User: A helical tyrosine on NspV, a type II restriction enzyme from Nostoc, sits in the site this antibody Fv is modelled against.

Target: TILTIEALRTEAAIFSAAESIHPEPLLYGVTDGKAVGTYIEQKFRLYLKEHYEFVQGNSASGIDFPGLLVDVKVTSIRQPQSSCPFKSARQKIFGLGYSLLIFVYDKIDNSTNRTATLNILHTIYVSAERTADFQMTRGIRNILANEGNKDDLIAFMSDRNLPVDEIEAGNVADEILRNPPMQGFLTISNALQWRLQYGRVIERAGQEDGILTVYRNNP

Starting Fv: VH: QVQLVESGGGVVQPGRSLRLSCTASGFTFSDYYMHWVRQAPAKGLEWVAVIWYDGSNKYYADSVKGRFTFSRDNSQDTLYLQLNSLRPEDTAVYYCARHPLYSGSKYDAFDIWGQGTMVTVSS VL: AIRMTQSPSSFSASTGDRVTITCRASQDISSYVAWYQQKSGKAPKFLIYAASTLQSGVPSRFSGSGSGTDFTLTINSLQSEDFATYYCQQYYSTPYTFGQGTRVEIT

Computed backbone of the complex, before any changes:
Amino acid sequence: TILTIEALRTEAAIFSAAESIHPEPLLYGVTDGKAVGTYIEQKFRLYLKEHYEFVQGNSASGIDFPGLLVDVKVTSIRQPQSSCPFKSARQKIFGLGYSLLIFVYDKIDNSTNRTATLNILHTIYVSAERTADFQMTRGIRNILANEGNKDDLIAFMSDRNLPVDEIEAGNVADEILRNPPMQGFLTISNALQWRLQYGRVIERAGQEDGILTVYRNNP
Amino acid sequence: QVQLVESGGGVVQPGRSLRLSCTASGFTFSDYYMHWVRQAPAKGLEWVAVIWYDGSNKYYADSVKGRFTFSRDNSQDTLYLQLNSLRPEDTAVYYCARHPLYSGSKYDAFDIWGQGTMVTVSS
Amino acid sequence: AIRMTQSPSSFSASTGDRVTITCRASQDISSYVAWYQQKSGKAPKFLIYAASTLQSGVPSRFSGSGSGTDFTLTINSLQSEDFATYYCQQYYSTPYTFGQGTRVEIT
Repeated sequence: TILTIEALRTEAAIFSAAESIHPEPLLYGVTDGKAVGTYIEQKFRLYLKEHYEFVQGNSASGIDFPGLLVDVKVTSIRQPQSSCPFKSARQKIFGLGYSLLIFVYDKIDNSTNRTATLNILHTIYVSAERTADFQMTRGIRNILANEGNKDDLIAFMSDRNLPVDEIEAGNVADEILRNPPMQGFLTISNALQWRLQYGRVIERAGQEDGILTVYRNNP
Repeated sequence: QVQLVESGGGVVQPGRSLRLSCTASGFTFSDYYMHWVRQAPAKGLEWVAVIWYDGSNKYYADSVKGRFTFSRDNSQDTLYLQLNSLRPEDTAVYYCARHPLYSGSKYDAFDIWGQGTMVTVSS
Repeated sequence: AIRMTQSPSSFSASTGDRVTITCRASQDISSYVAWYQQKSGKAPKFLIYAASTLQSGVPSRFSGSGSGTDFTLTINSLQSEDFATYYCQQYYSTPYTFGQGTRVEIT
């Protein structure tokens, strides 16, 4: 069966429920969030391979489901964030260029039994246009609502230290005026890579178009 | 078609080293966690070590920790077990074993085993 | 480490007999038990996972049951090819551990 985004979301919910209730002895004592994330991503991909056909991600594509333009992120509820490659400053305004499927876990080690449980608390689907930065898009949308011009947009981008030169800033401003961005819901900060923070999408899942609750563990 | 083949066993003196290999074929090697399990002559099975599918994490039985090193080369579909400071009690047939990782399953068992390679530690 | 204790350590049976092997865990391990068959000079062969689920290709005369601490492997009508040593194994926590084995001999 060809994997669709609708099927991906349905299967992610089933996977989240199943993975929340059994021990994971290979995760006992693992404190590296990347290792936990890699474990869950691999397990989910293998789960899907049993019944679905899809293009698998690789280093060239940079995302887990390139045929669907979806990337899987796995993060702890205790500090819900991850990294992604910087491609363009436009991503803070228009979105990452792909959708996110986010598994949010709380890993509990049991030292008496020497095993761990991954408690997947939230699984959230964020459509590509909602993956832009909250503060950047909020400010831009306010400028447009108050009939701001190209110079106002350039000044705002400069004030927020958007990493663009003068020529690119002008091109981005023209693009904003032609195609106003939607409100983004990530927090995206500059570093060697983008740092994506998911607190707001966790809070608002199911309350905003394009930010869908796929699964919620409500004990 | 799915196959695991161990090699590198032999007879060595206590305190010496050996390097065991396990070559996989017929499946996507990098999708699987891999293990070593050993069996002393006329004895039961003893788990030795596990390595994650990408080689990033490893766990060892207490009896071998600090002496054995497990690694994998996913480009050559091969596992390695470096056996250092060998003792007579390490004498065993060493098996490599495949660990499938299926969601929603209570399925962390060893579904495919190699034929084993014999390590004898004696003077 | 979780100890897995098998009983009996060996016994003799005839073709057609119902054979039951027990395995006891030193703590509650839910149903995270596998069973293996090993013939002399050969690698172990995987039979059962999750205490009761048969691996593909395993004859239906084999069955497993149990949860918590007590588990059984049953062979309903013993065949000549079932003459082997059987091991239980827990995979609830590391280190993974095996029972000491049960040797089934044909009379």

What surrounds that tyrosine?

Advisor: Target Y39 meets heavy-chain Y33, W52 and L101, numbering sequentially along each chain. CDR-H3 also reaches target F15, E19, Y47 and E50, while the light chain covers target P23, P25 and N113 to T115. Every structure and outcome here is computed, with none measured in an assay.

User: Is the effect of heavy-chain Y33A, Y102W and D108G on affinity positive, negative or null?

Advisor: About null, as predicted, so the starting design remains the parent. In CDR-H3, W102 keeps the tyrosine's contact with target E50 and adds F15, A18, K43 and Y47. In CDR-H1, alanine loses target Y39 and only grazes L26, while the CDR-H3 glycine gives up a faint touch on target P25. Gains and losses may cancel.

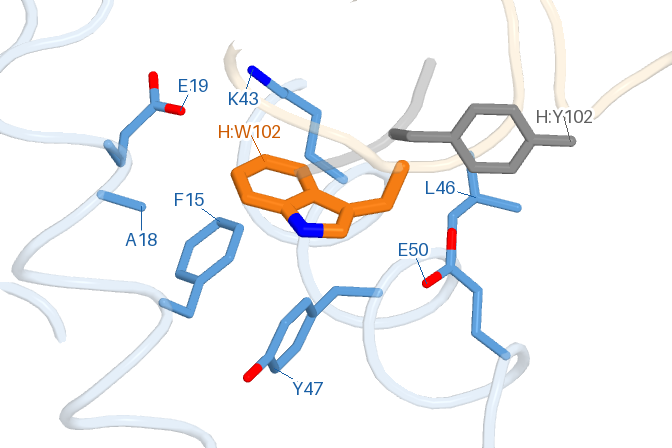
Heavy-chain Y102W near target F15, Y47 and E50, with the old side chain gray, the new one orange and target residues blue. Dashes in these pictures mark polar contacts in a single prediction; the text follows the consensus of the predictions, so the two can differ.

User: Would the heavy-chain Y33A, P100G and D108G mutant bind more weakly than the parent, or more strongly?

Advisor: Far more weakly, by prediction, and it has no reliable placement on the target. Heavy-chain P100 makes no lasting contact in the parent, but trading a rigid proline for another glycine may leave CDR-H3 too flexible.

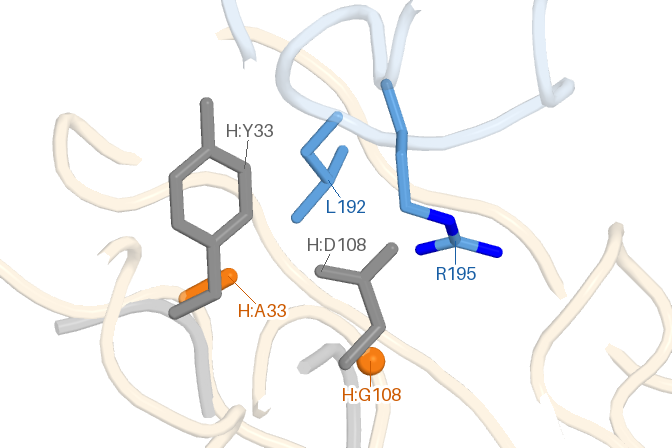
Heavy-chain Y33A and D108G with target L192 and R195, the parent overlaid on the mutant's pose.

User: Would heavy-chain Y33A and D108G with light-chain A50W help or hurt?

Advisor: Hurt badly, in the prediction. Light-chain A50 in CDR-L2 has no stable target contact, and tryptophan might crowd neighbouring loops. The mutant's pose is too uncertain for contacts to explain the drop.

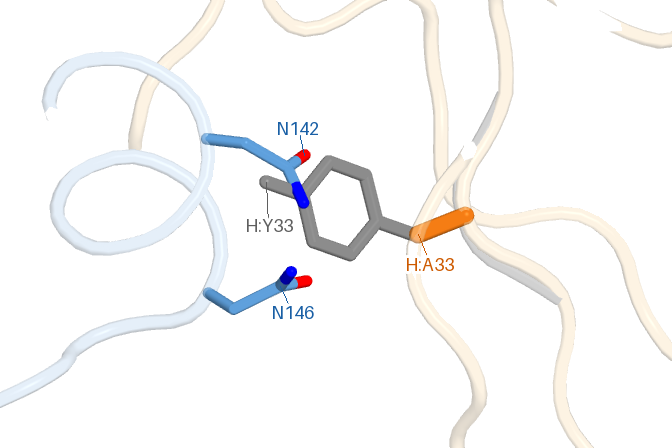
Heavy-chain Y33A with target N142 and N146, the parent overlaid on the mutant's pose.

User: What effect do heavy-chain Y33A, Y107F and D108G have on affinity?

Advisor: Essentially none is predicted. Phenylalanine in CDR-H3 rests against target H22, where the tyrosine has no steady partner. That may offset the packing that alanine loses at target L26 and Y39.

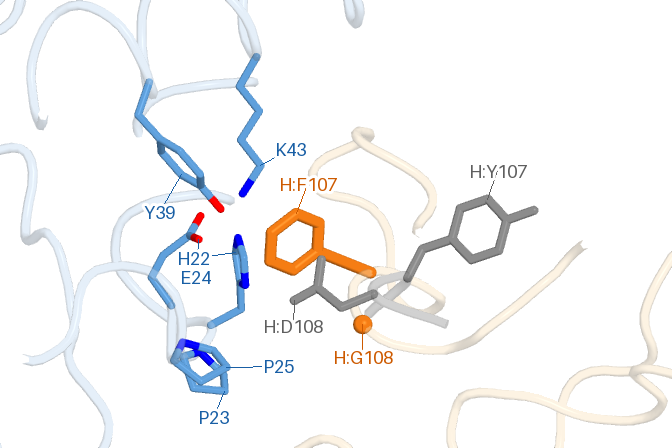
Heavy-chain Y107F and D108G near target H22, P23 and P25.

User: Is the heavy-chain Y33A, K106R and D108G mutant weaker or stronger?

Advisor: Probably neither; predicted binding is roughly equal. Unlike the lysine, arginine in CDR-H3 forms a salt bridge to target E50. However, the ring against target L26 and Y39 is gone, and heavy-chain L101 loses target K43.

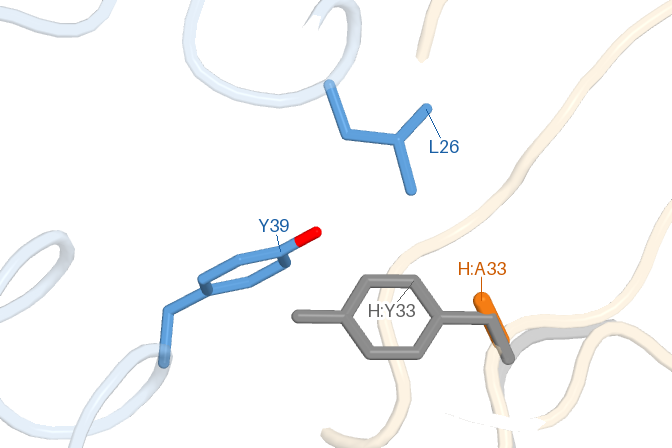
Heavy-chain Y33A beside target L26 and Y39.

User: Would heavy-chain Y33F and D108G help or hurt?

Advisor: Help, according to the prediction, and this mutant becomes the parent. Phenylalanine keeps the packing against target L26 and Y39, suggesting that this hydrophobic patch needs no hydroxyl. Glycine drops the faint touch on target P25. Elsewhere, heavy-chain D31 gains a salt bridge to target R45, and heavy-chain Y107 meets target H22. Neither substitution can take the credit alone.

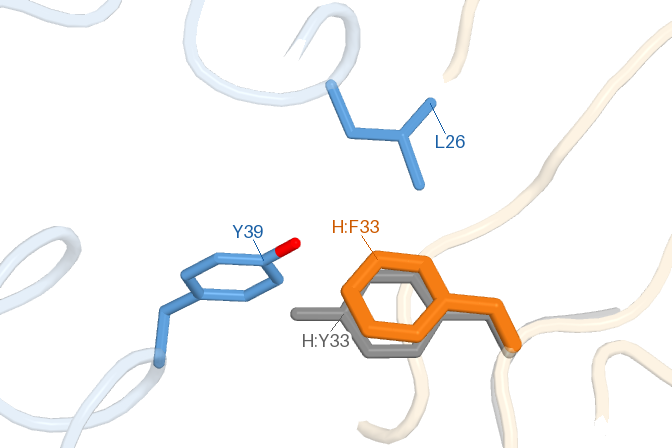
Heavy-chain Y33F beside target L26 and Y39.

User: Is heavy-chain F33W positive, negative or null for affinity?

Advisor: Negative, as computed. Tryptophan keeps target L26 and Y39 and adds Q42, and CDR-H3 gains contacts too, but the salt bridge from heavy-chain D31 to target R45 disappears. The larger ring may shift CDR-H1 out of a better fit.

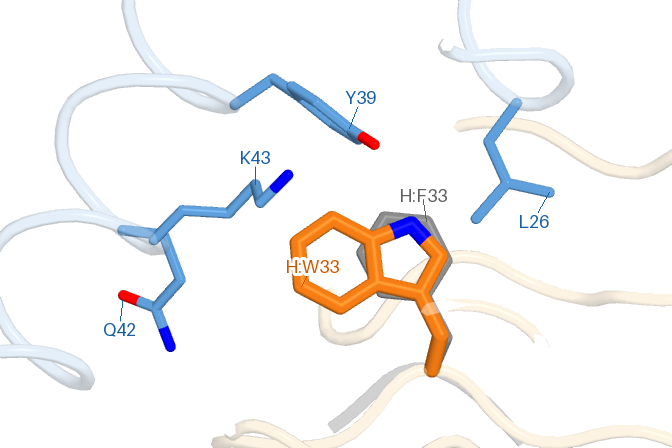
Heavy-chain F33W among target L26, Y39 and Q42.

User: Would heavy-chain F33A with Y107W bind more weakly or more strongly?

Advisor: Slightly more weakly, the prediction suggests. Tryptophan extends the tyrosine's contact with target H22 to P23, while alanine loses target Y39 and most of its hold on L26. Heavy-chain W52 and H99 now lean on that leucine, perhaps softening the loss.

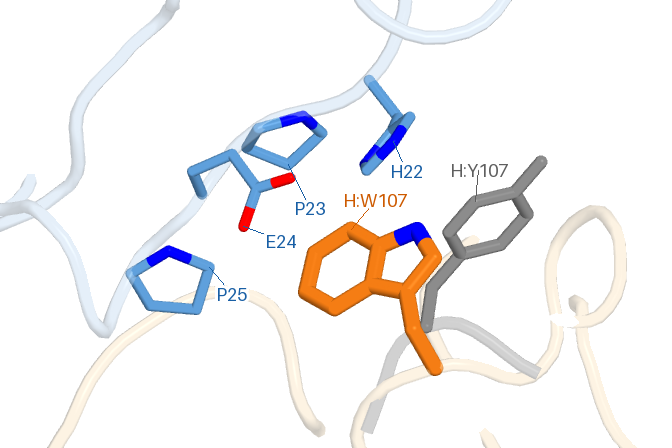
Heavy-chain Y107W beside target H22 and P23.

User: Do heavy-chain F33A and S103T help or hurt?

Advisor: They are predicted to hurt. Alanine makes no lasting target contact, and threonine in CDR-H3 merely trades a glancing touch on target Y47 for one on H22. Nothing appears to replace the missing ring.

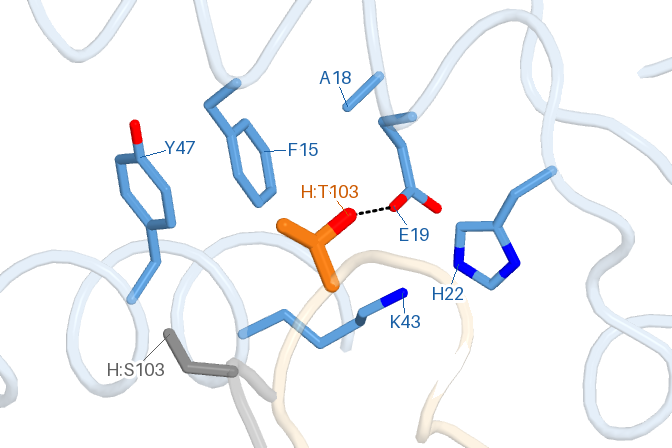
Heavy-chain S103T near target H22 and Y47, the parent overlaid on the mutant's pose.

User: What is the effect of heavy-chain F33A with W52F?

Advisor: Strongly negative for predicted affinity, with no trustworthy pose. In the parent, W52 of CDR-H2 lies against target L27, A35 and Y39, and heavy-chain F33 shares that tyrosine. Shrinking both side chains plausibly undermines the hydrophobic centre of the interface.

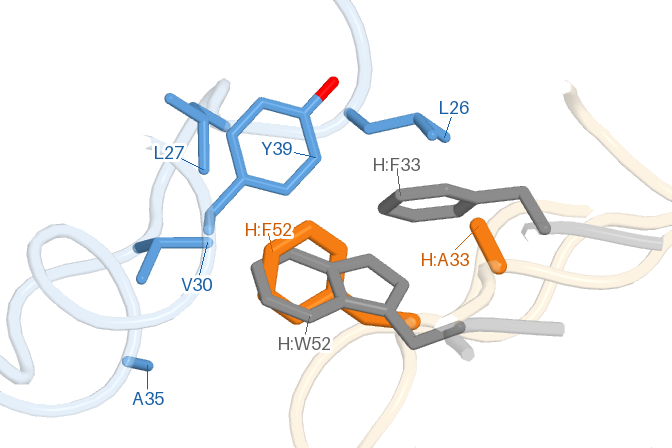
Heavy-chain W52F and F33A with target L26, L27, A35 and Y39.

User: Would heavy-chain H99Y with light-chain S30R and Y96F be weaker or stronger?

Advisor: Stronger, most likely, on the prediction, and all three pass into the new parent. Tyrosine in CDR-H3 settles against target L26, which histidine only brushes. Arginine in CDR-L1 hydrogen-bonds to the backbone of target I21, where the shorter serine has no steady contact. Phenylalanine in CDR-L3 keeps a ring on target P25. Light-chain Y32 and S93 also gain hydrogen bonds, to target H22 and the R114 backbone respectively. The individual contributions cannot be separated.

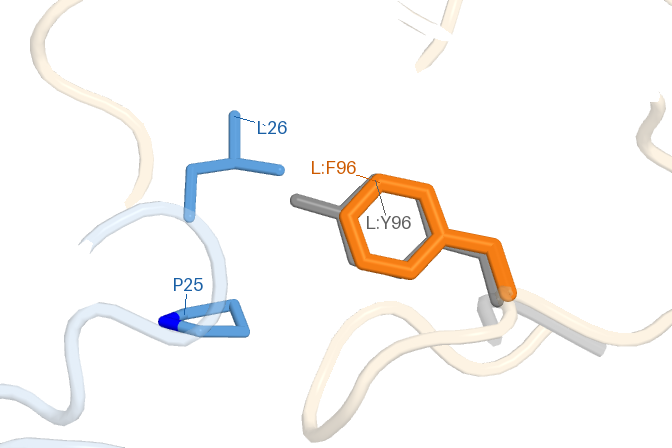
Light-chain Y96F beside target P25 and L26.

User: Would heavy-chain Y102R and S103M help or hurt?

Advisor: Help, as modelled, so both are carried forward. Arginine exchanges the tyrosine's packing against target K43, Y47 and E50 for a salt bridge to E50. Where serine only skims target H22 and K43, methionine lies across F15, A18, E19 and Y47, and the heavy-chain G104 backbone gains a hydrogen bond to target E19. Matching a charge and filling a largely nonpolar patch probably outweigh the hydrogen bonds lost at target Q42 and N113.

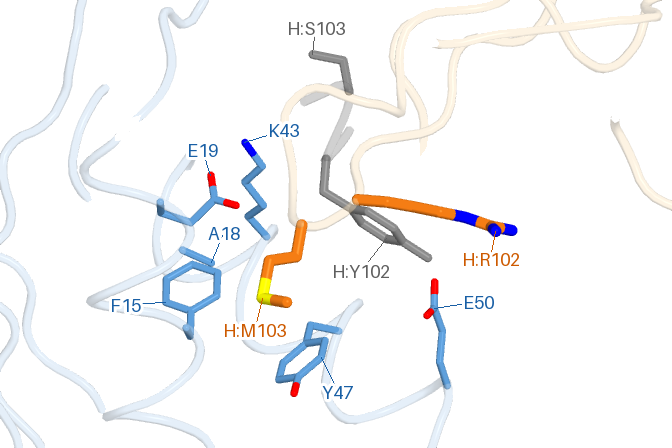
Heavy-chain S103M and Y102R near target F15, Y47 and E50, the parent overlaid on the mutant's pose.

User: Are heavy-chain N57I, Y99H and S105L together positive, negative or null?

Advisor: Negative, by prediction. Isoleucine in CDR-H2 trades a slight touch on target A35 for packing against V30, while histidine keeps target L26 and leucine keeps target H22. However, heavy-chain M103 loses target E19, and light-chain Y32 and F96 lose target P25 and L26 respectively. Those indirect losses may be the cost.

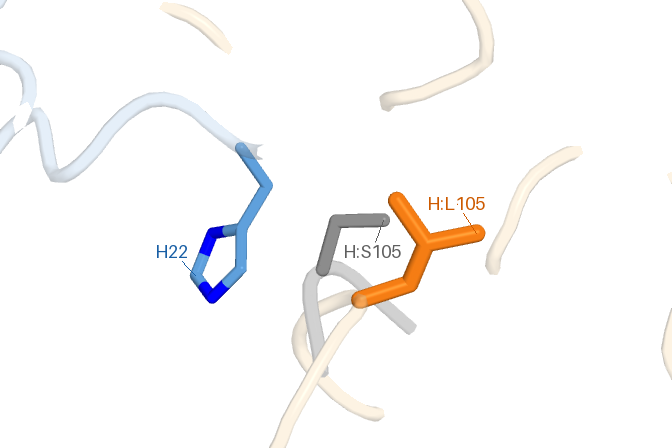
Heavy-chain S105L beside target H22.

User: Would light-chain S93W bind more weakly or more strongly?

Advisor: Far more weakly, as computed. Tryptophan in CDR-L3 retains the serine's hydrogen bonds to the backbone of target N113 and R114 and adds packing against P25 and T115. Meanwhile, light-chain Y32 loses its hydrogen bond to target H22, and light-chain Y92 loses target T115. The bulk may displace its neighbours, though the contacts hardly explain so large a drop.

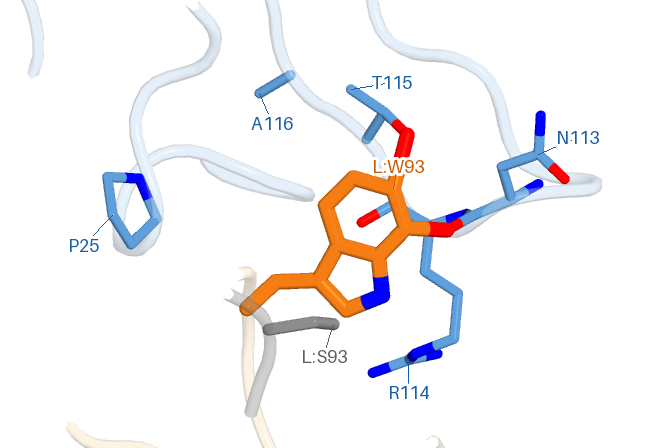
Light-chain S93W among target P25, N113, R114 and T115.

User: Do heavy-chain T28Q and light-chain R30F help or hurt?

Advisor: They are expected to hurt slightly. Glutamine in CDR-H1 grazes target K49, just as threonine does. Phenylalanine loses the arginine's hydrogen bond to the target I21 backbone and its packing against P23, which seems the likelier cause.

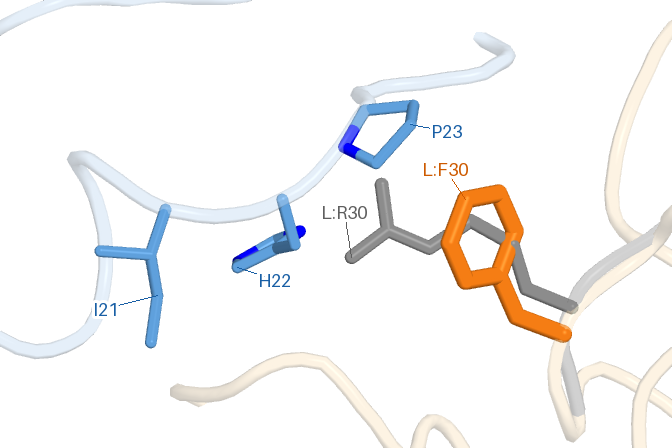
Light-chain R30F near target I21, H22 and P23.

User: Which design comes out best overall?

Advisor: The one with heavy-chain Y33F, H99Y, Y102R, S103M and D108G and light-chain S30R and Y96F. It is predicted to bind far better than the starting Fv, with a confidently modelled interface.

Final Fv: VH: QVQLVESGGGVVQPGRSLRLSCTASGFTFSDYFMHWVRQAPAKGLEWVAVIWYDGSNKYYADSVKGRFTFSRDNSQDTLYLQLNSLRPEDTAVYYCARYPLRMGSKYGAFDIWGQGTMVTVSS VL: AIRMTQSPSSFSASTGDRVTITCRASQDIRSYVAWYQQKSGKAPKFLIYAASTLQSGVPSRFSGSGSGTDFTLTINSLQSEDFATYYCQQYYSTPFTFGQGTRVEIT

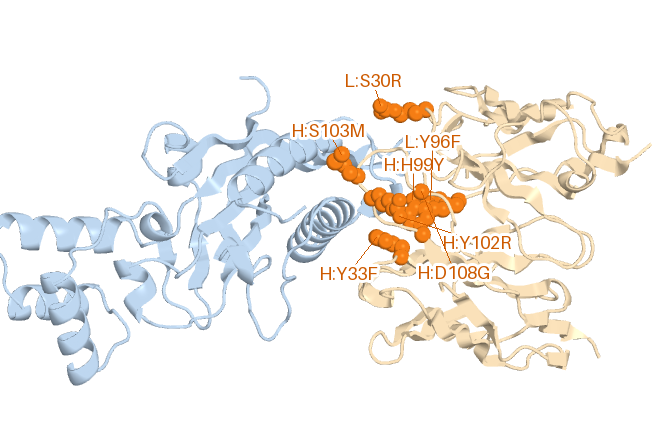
The final complex, with the target pale blue, the binder pale orange and side chains that differ from the start as orange spheres.

User: What does this target want from a binder?

Advisor: The predictions favor an aromatic cluster over target L26 and Y39: phenylalanine at heavy-chain 33, tryptophan at 52 and tyrosine at 99, supported by heavy-chain Y53 and L101. Along the target helices they favor complementary charges, with heavy-chain D31 facing target R45 and K49 and heavy-chain R102 facing target E50. A long nonpolar side chain at heavy-chain 103 suits target F15, A18 and Y47.

On the light chain, they favor a long hydrogen-bond donor at 30, rings at 32, 92 and 96 around target P23 and P25, and a small serine at 93 beside target N113 and R114. Several of these preferences rest on substitutions made together.

They argue against tryptophan at heavy-chain 33 or light-chain 93, even though both add contacts. No mutant with alanine at heavy-chain 33 improves on its parent, and those that also carry heavy-chain P100G, heavy-chain W52F or light-chain A50W are predicted to bind far more weakly.